The starting design is a nanobody that sits against OrgB, an oxygen-regulated invasion protein from Pseudomonadota. Its CDR2 and adjoining framework run alongside a target strand, while CDR3 reaches a helix.

Target sequence: MLRDAEQQAESLRQHGYQAGYQQGILDALQHVAAYLAASQAMAWHWKEQLDKHARAMLAAAVEHPDTLLLVIDEWLRGQKRADATLQLTLPKSARAHKARLMALLAEHWPSSIQLDYHSEPHCIMRCGDQLAEFAPELYVEPASRQLQQCLDELPKDCRNISDQALRNWIAQWEQQVSRIAVMEPIRD

Starting nanobody: DVQLVESGGGLVQPGGSLRLSCAASGFTFNGLPTGWFRQAPGKEREFIGAITWSGVLKFYAISEKGRFTISRDNSKNTLYLQMNSLRPEDTAVYYCAKSTRGYLNSADEADYWGQGTLVTVSS

Backbone model:
Amino acid sequence: MLRDAEQQAESLRQHGYQAGYQQGILDALQHVAAYLAASQAMAWHWKEQLDKHARAMLAAAVEHPDTLLLVIDEWLRGQKRADATLQLTLPKSARAHKARLMALLAEHWPSSIQLDYHSEPHCIMRCGDQLAEFAPELYVEPASRQLQQCLDELPKDCRNISDQALRNWIAQWEQQVSRIAVMEPIRD
Amino acid sequence: DVQLVESGGGLVQPGGSLRLSCAASGFTFNGLPTGWFRQAPGKEREFIGAITWSGVLKFYAISEKGRFTISRDNSKNTLYLQMNSLRPEDTAVYYCAKSTRGYLNSADEADYWGQGTLVTVSS
Repeated sequence: MLRDAEQQAESLRQHGYQAGYQQGILDALQHVAAYLAASQAMAWHWKEQLDKHARAMLAAAVEHPDTLLLVIDEWLRGQKRADATLQLTLPKSARAHKARLMALLAEHWPSSIQLDYHSEPHCIMRCGDQLAEFAPELYVEPASRQLQQCLDELPKDCRNISDQALRNWIAQWEQQVSRIAVMEPIRD
Repeated sequence: DVQLVESGGGLVQPGGSLRLSCAASGFTFNGLPTGWFRQAPGKEREFIGAITWSGVLKFYAISEKGRFTISRDNSKNTLYLQMNSLRPEDTAVYYCAKSTRGYLNSADEADYWGQGTLVTVSS
């Protein structure tokens, strides 16, 4: 009577412990799965932010006064008339860089420099009877598209890695459960 | 090797239009300008205009900008010169040329030349 009740009590404690342990493992697995799903959403968010900032950085770099100066300087080295007025027509967005651009140009071009602005995205450079157009936006869109294609693979890769990690974790859990069942002593 | 082959020349009446083609091969594209020159009898080669393969940089002789348009078709590796409102003084051999520098404004800056195509404007 007492011995049978003690054995039943021990069996119930063991079953309660195993059930609680199994539920704890399942809860942890669900938490890991939720974390991996949130990581996928975070990867998508970072892709969007990276694309936005990379496009802005590419546009700023090609419209930077130093970049424009290099283009103008190389073109001017091919000019035969150093005494001609340099006429520049720039996009309105470049107005913010006017002072820096004029300072740099004054160091490189000894004759007069005229700046105008227009609503078009390209730059027009005129010296004497020669004219050049610089359309840096034609670089930004293709370069941005190439980056977007590489970044589109990141959320896909993260999903694949997350799926594989989850599958591996499930397989390891199943193996551990089998090893625990084998290691528990069988009473004669 | 770099090769430039012009085509599309011929006889045209004053006020007419003509489109020249330049098939390009054997060079690394991007950044380096290819363009058009012409040479009338007894005159030096005259720059018309040029464009880089990306289209980011375009160069023009201002006197020709209104009537002549330079364009490209990267899928066909071909440069075009559209000539409108042609006059007898436009009669010349038209050349396609390429620079290995970042600009092309005059003939002495061209490193590669095509064979030329004759355009004759007469009634």

All structures and binding changes here are computational predictions, not measurements. Residues are numbered sequentially along each chain, not by an antibody scheme.

The binder's Val56, Lys58, Tyr60 and Ile62 form backbone hydrogen bonds with the target's Ala135, Glu133, Leu131 and Asp129, respectively. Binder Val56, Leu57 and Phe59 cover a largely hydrophobic surface, and Tyr103 and Asn105 meet the helix around target Trp75. Salt bridges join binder Lys65 to target Glu133 and binder Asp108 to target Lys80. Each mutant alters the running best, initially this nanobody, and is compared with it.

## Mutant 1

Q: What does Val56Phe + Lys58Tyr + Tyr103Arg do?

A: It is predicted to be harmful, so the starting design stays. No reliable pose emerges, leaving the new contacts unknown. Phenylalanine may crowd the site where valine meets target Phe134, Leu138 and Tyr139, but any of the three mutations could be responsible.

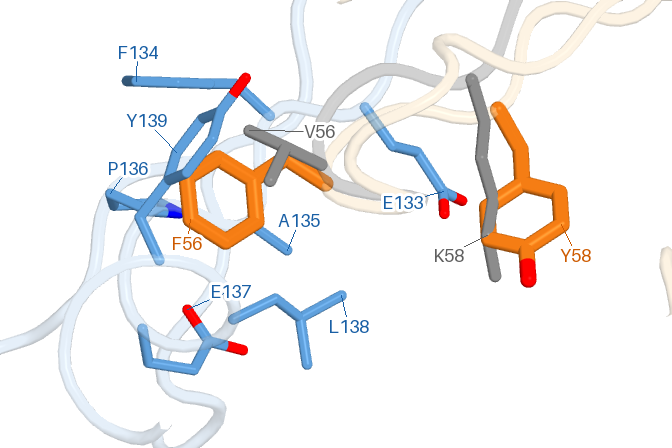
Val56Phe and Lys58Tyr are overlaid on the earlier pose near target Glu133, Phe134 and Tyr139, with old side chains gray, new ones orange and target residues blue. These views use one predicted model apiece and draw its polar contacts as dashes; the discussion ignores those that don't recur across predictions.

## Mutant 2

Q: How does Tyr103Val, in CDR3, fare?

A: The modelled interface improves, and this becomes the running best. Valine keeps tyrosine's contacts with target Glu74 and Trp75 but not Gly78. Binder Lys65 gains contact with target Leu131, while binder Asp108 loses its salt bridge. A compact side chain may fit this helix more comfortably than a large ring.

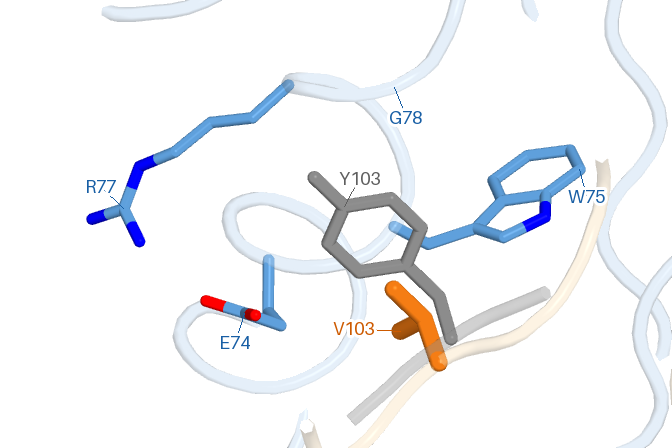
Tyr103Val is shown beside target Glu74, Trp75 and Gly78.

## Mutant 3

Q: What follows from Ser54Val + Phe59Met in CDR2?

A: This mutant is expected to be a weaker binder and is dropped. Val54 reaches target Tyr139, and methionine, like phenylalanine, meets target Trp75 and Ala132. Other CDR2 contacts appear, but binder Val103 leaves the helix and binder Tyr60 stops packing against target Leu131. Gains at one end may cost the fit elsewhere.

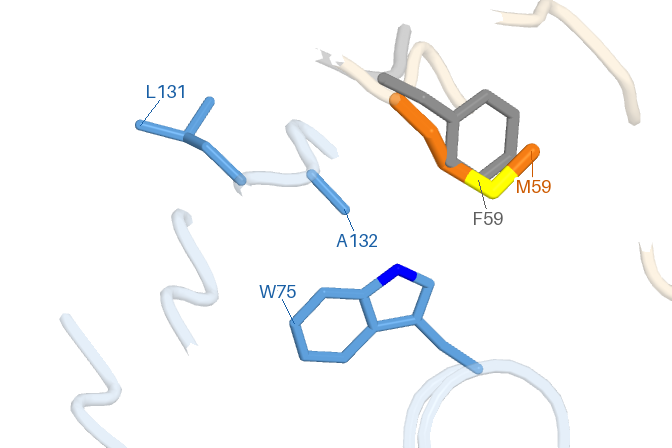
Phe59Met appears with target Trp75, Leu131 and Ala132.

## Mutant 4

Q: What happens with Leu57Tyr + Asn105Val?

A: The modelled interaction gets much weaker, and neither mutation is kept. The nanobody cannot be placed with confidence. Valine cannot make asparagine's side-chain hydrogen bond to target Trp75, and tyrosine may fit poorly where leucine touches target Phe134, though the two effects cannot be separated.

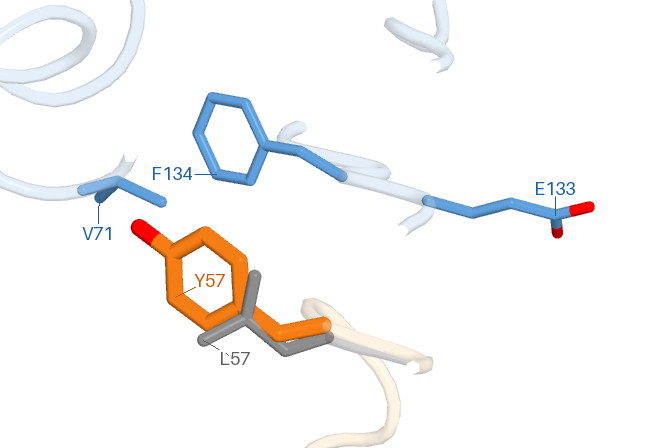
Leu57Tyr is drawn with target Val71, Glu133 and Phe134.

## Mutant 5

Q: How does Val56Ile + Lys58Ile + Arg101Asn compare?

A: It is predicted to be very harmful and is set aside, with no dependable pose to inspect. In the running best, binder Arg101 only grazes target Glu74, whereas binder positions 56 and 58 pair with the target backbone. Disturbed pairing is one possible cause.

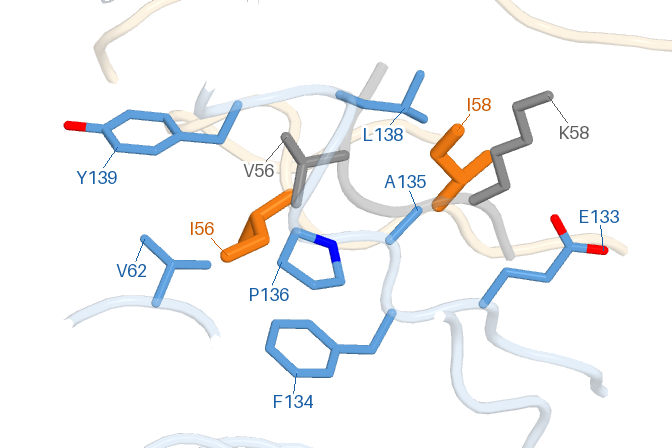
Val56Ile and Lys58Ile are shown near target Glu133, Phe134 and Leu138.

## Mutant 6

Q: What is the effect of Val56Ala + Leu57Phe + Val103Tyr?

A: The modelled interface deteriorates, so the running best stands. Ala56 keeps valine's partners and Phe57 adds target Val71, but Tyr103 touches target Glu74 without Trp75. Undoing the earlier Tyr103Val mutation plausibly contributes, and alanine also offers less hydrophobic surface to bury.

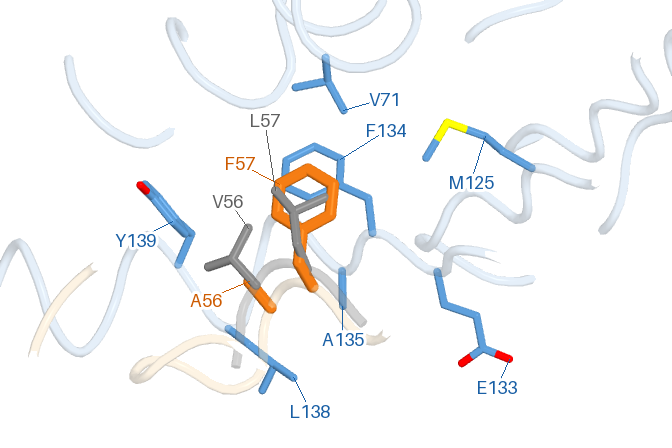
Val56Ala and Leu57Phe appear with target Val71, Phe134 and Tyr139.

## Mutant 7

Q: What does Asn105His do on its own?

A: The modelled interaction gets weaker, and asparagine stays. Where asparagine hydrogen-bonds to target Trp75, histidine bonds to that residue's backbone and to target Gln79, and rests against Trp75 and Gly78. Binder Lys65 loses contact with target Leu131. These richer local contacts do not explain the decline.

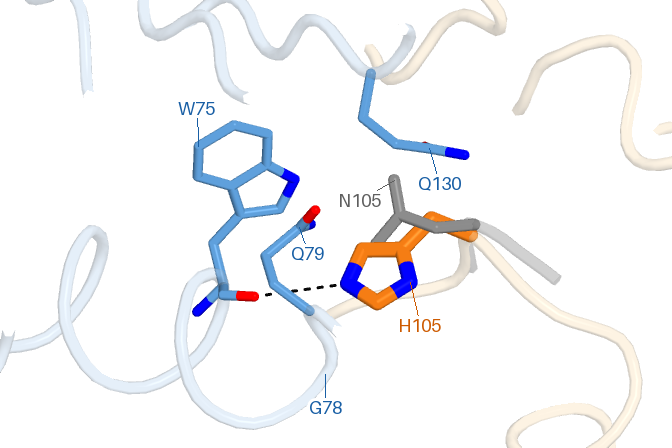
Asn105His is shown among target Trp75, Gly78, Gln79 and Gln130.

## Mutant 8

Q: How does CDR2 respond to Leu57Lys + Lys58His?

A: A much weaker binder is expected, and the pair is discarded. No trustworthy pose is available. Lysine would bring a charge to leucine's spot against target Phe134, which may be costly, although the histidine could also matter.

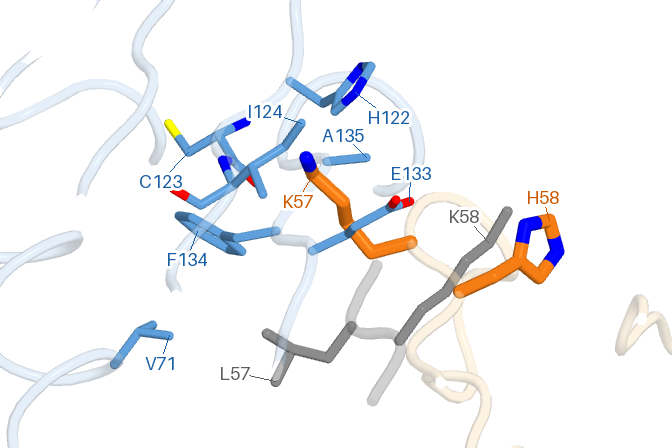
Leu57Lys and Lys58His are laid onto the earlier pose near target Val71, Glu133 and Phe134.

## Mutant 9

Q: What comes of Gly55Val + Arg101Tyr + Glu109Gln?

A: The modelled interface deteriorates sharply, and nothing carries forward. All three original residues only brush the target, and the mutant's placement is uncertain, so contacts offer little explanation. Binder Gly55 may allow a CDR2 turn that valine cannot easily adopt.

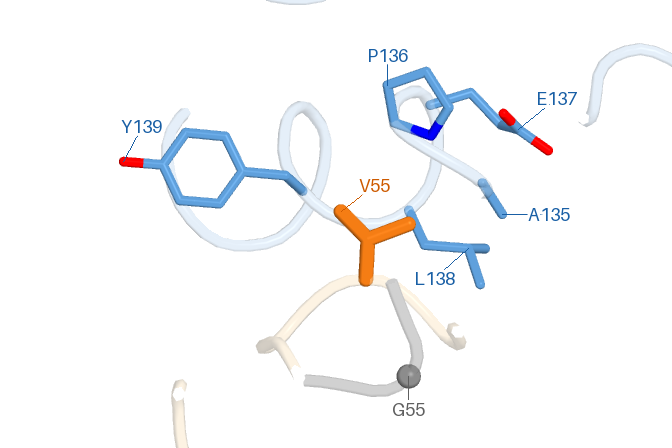
Gly55Val is overlaid on the earlier pose beside target Ala135 and Leu138.

## Mutant 10

Q: Where does Phe59Asp + Arg101His lead?

A: The pair is predicted to be very harmful and is rejected. It yields no reliable binding geometry. Phe59 normally lies against target Trp75 and Ala132, and a small, charged aspartate probably suits that nonpolar surface poorly, though its effect is not isolated.

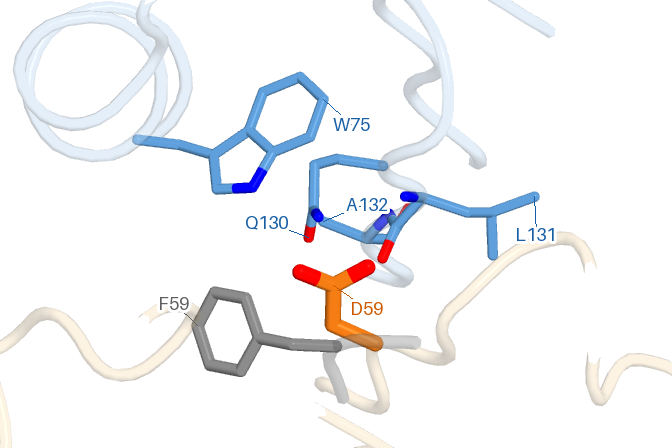
Phe59Asp is placed on the earlier pose near target Trp75 and Ala132.

## Mutant 11

Q: What does Thr52Gln + Leu57Met + Glu109Asn change?

A: It is predicted to be harmless but no real gain, so it is not adopted. Met57 keeps target Phe134 and adds target Val71, while binder positions 52 and 109 still make little or no contact. Binder Asn105 shifts its hydrogen bonding to the backbone of target Trp75 and to target Gln130.

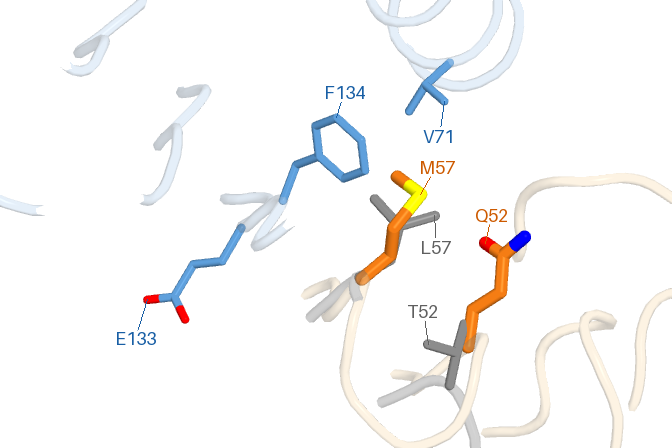
Leu57Met and Thr52Gln are drawn with target Val71, Glu133 and Phe134.

## Mutant 12

Q: How does Leu57Tyr + Lys58Gln + Phe59Tyr turn out?

A: The modelled interaction gets far weaker, leaving the running best in place. No convincing pose is found. Both tyrosines add hydroxyls where nonpolar side chains meet target Phe134 and Trp75. Leu57Tyr also features in mutant 4, making it a suspect, though neither case tests it alone.

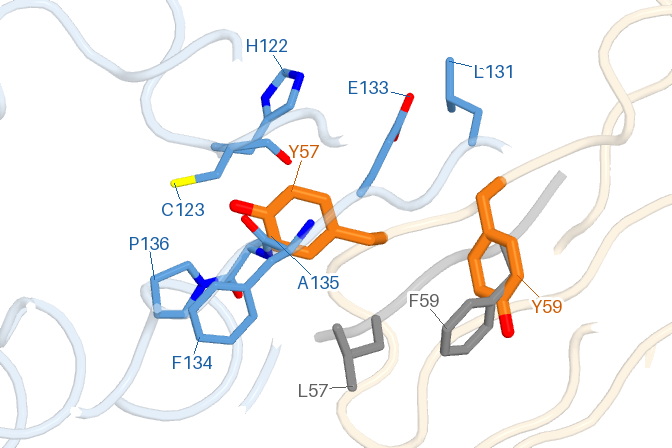
Leu57Tyr and Phe59Tyr are superimposed on the earlier pose near target Leu131, Glu133 and Phe134.

## Mutant 13

Q: What results from Leu57Met + Gly102Arg + Val103Thr?

A: This mutant is expected to be a stronger binder and becomes the running best. Where glycine hardly reaches target Glu74, Arg102 lies against it and forms a salt bridge. Met57 adds target Val71, Thr103 keeps valine's helix contacts, and binder Asp108 regains its bridge to target Lys80. Since Leu57Met accompanies no gain in mutant 11, arginine's complementary charge is a plausible but unproven cause.

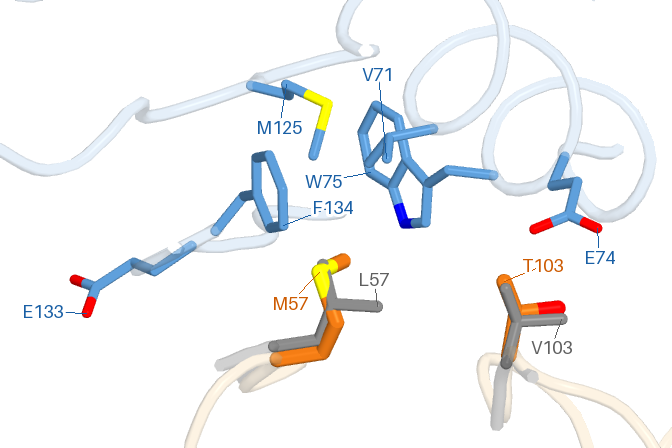
Leu57Met and Val103Thr appear with target Val71, Glu74, Trp75 and Phe134.

## Mutant 14

Q: What happens when Thr103Val restores valine?

A: The modelled interaction is about unchanged, and threonine stays. Valine touches target Glu74 but not Trp75, and binder Asp108 loses its salt bridge. This suggests that neither the threonine hydroxyl nor that bridge is essential to the preceding gain.

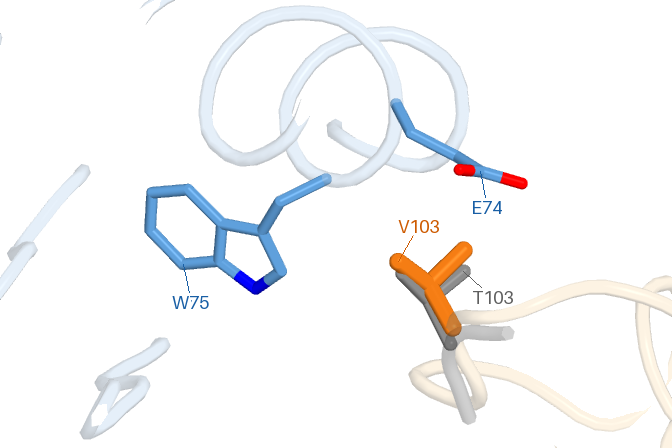
Thr103Val is shown against target Glu74 and Trp75.

## Mutant 15

Q: How does Asn30Ser + Thr100Pro, in CDR1 and CDR3, fare?

A: The pair is predicted to be helpful, and both mutations join the running best. Neither position makes steady target contact before or after, so contacts do not explain the result. Proline might stiffen CDR3 in a useful shape, but serine could equally contribute.

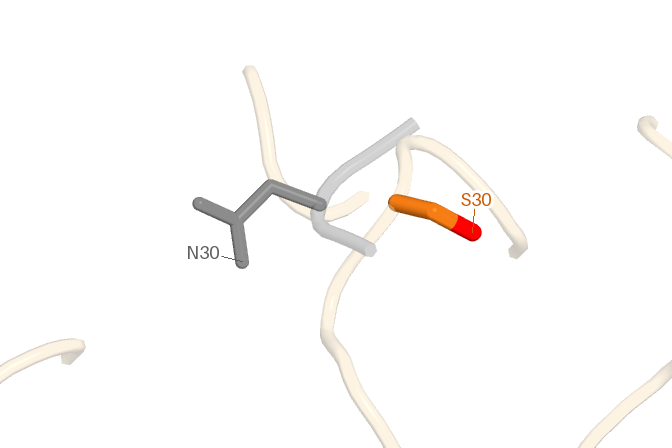
Asn30Ser is shown with no target residue close enough to draw.

## Mutant 16

Q: What does Arg102Tyr + Asn105Tyr do in CDR3?

A: The modelled interface deteriorates greatly, and both mutations are dropped. Tyr102 still touches target Glu74. Tyr105 keeps a hydrogen bond to target Trp75 and adds one to the backbone of target Leu131, but binder Thr103 loses target Glu74. Removing the positive charge or crowding position 105 may outweigh the added bond.

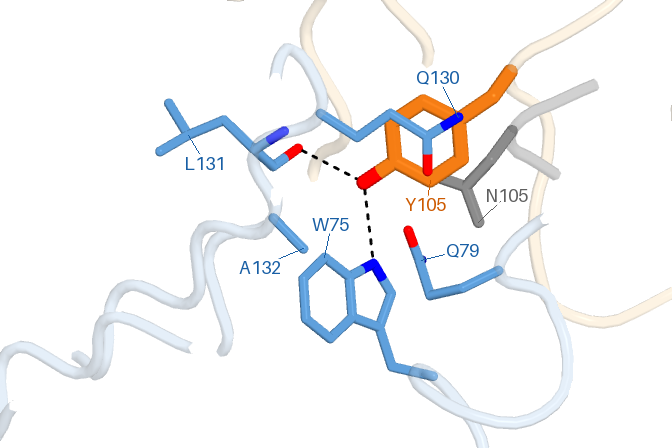
Asn105Tyr is drawn with target Trp75, Gln130 and Leu131.

## Mutant 17

Q: What is the outcome of Lys58Tyr + Phe59Met + Arg102Tyr?

A: It is expected to be a far weaker binder, so the running best is retained. All three positions keep their partners, and binder Met57 and Tyr60 even gain interactions, so the contacts give no clear reason. Losing positive charges near target Glu133 and Glu74 may matter, as may losing the ring at position 59.

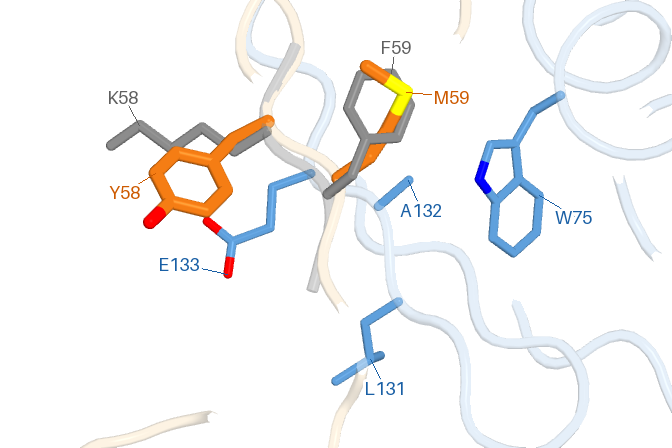
Phe59Met and Lys58Tyr appear beside target Trp75, Ala132 and Glu133.

## The overall best and what the target favors

Mutant 15 is the overall best and is expected to be a much stronger binder than the start, although its interface is predicted with only moderate confidence. It carries Asn30Ser + Leu57Met + Thr100Pro + Gly102Arg + Tyr103Thr.

Final nanobody: DVQLVESGGGLVQPGGSLRLSCAASGFTFSGLPTGWFRQAPGKEREFIGAITWSGVMKFYAISEKGRFTISRDNSKNTLYLQMNSLRPEDTAVYYCAKSPRRTLNSADEADYWGQGTLVTVSS

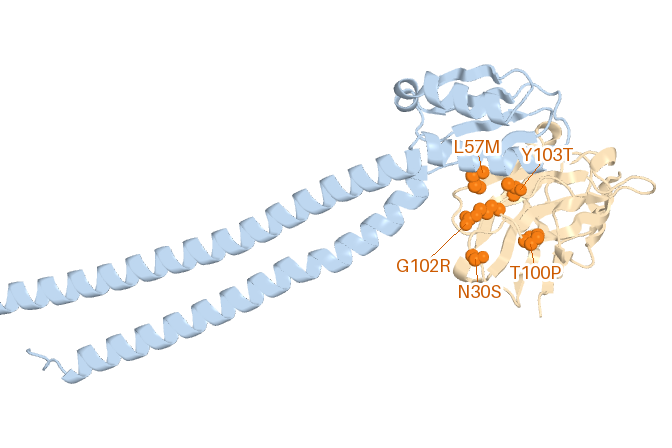
The whole final complex shows the target in pale blue, the binder in pale orange and side chains that differ from the start as orange spheres.

The predictions favor a binder that pairs its backbone with the target from Asp129 to Ala135, through binder positions 56, 58, 60 and 62. Hydrophobic side chains accompany that pairing: valine at 56 against target Phe134, Leu138 and Tyr139, leucine or methionine at 57 against target Phe134, and phenylalanine at 59 against target Trp75 and Ala132. Binder Tyr60, Ile62 and Lys65 also carry the interface, but no alternatives are tested.

At the helix, the predictions favor compact valine or threonine at binder position 103, hydrogen-bonding asparagine at 105 and probably arginine at 102. That arginine still touches target Glu74 in the final model, though its salt bridge is no longer seen.

They disfavor rings at 105 and, judging only from combined mutations, charge or tyrosine at 57 and 59, methionine at 59, tyrosine at 102, and replacement of binder Val56 or Lys58. Extra contacts alone are a poor guide, since several mutants gain them while the modelled interaction gets weaker.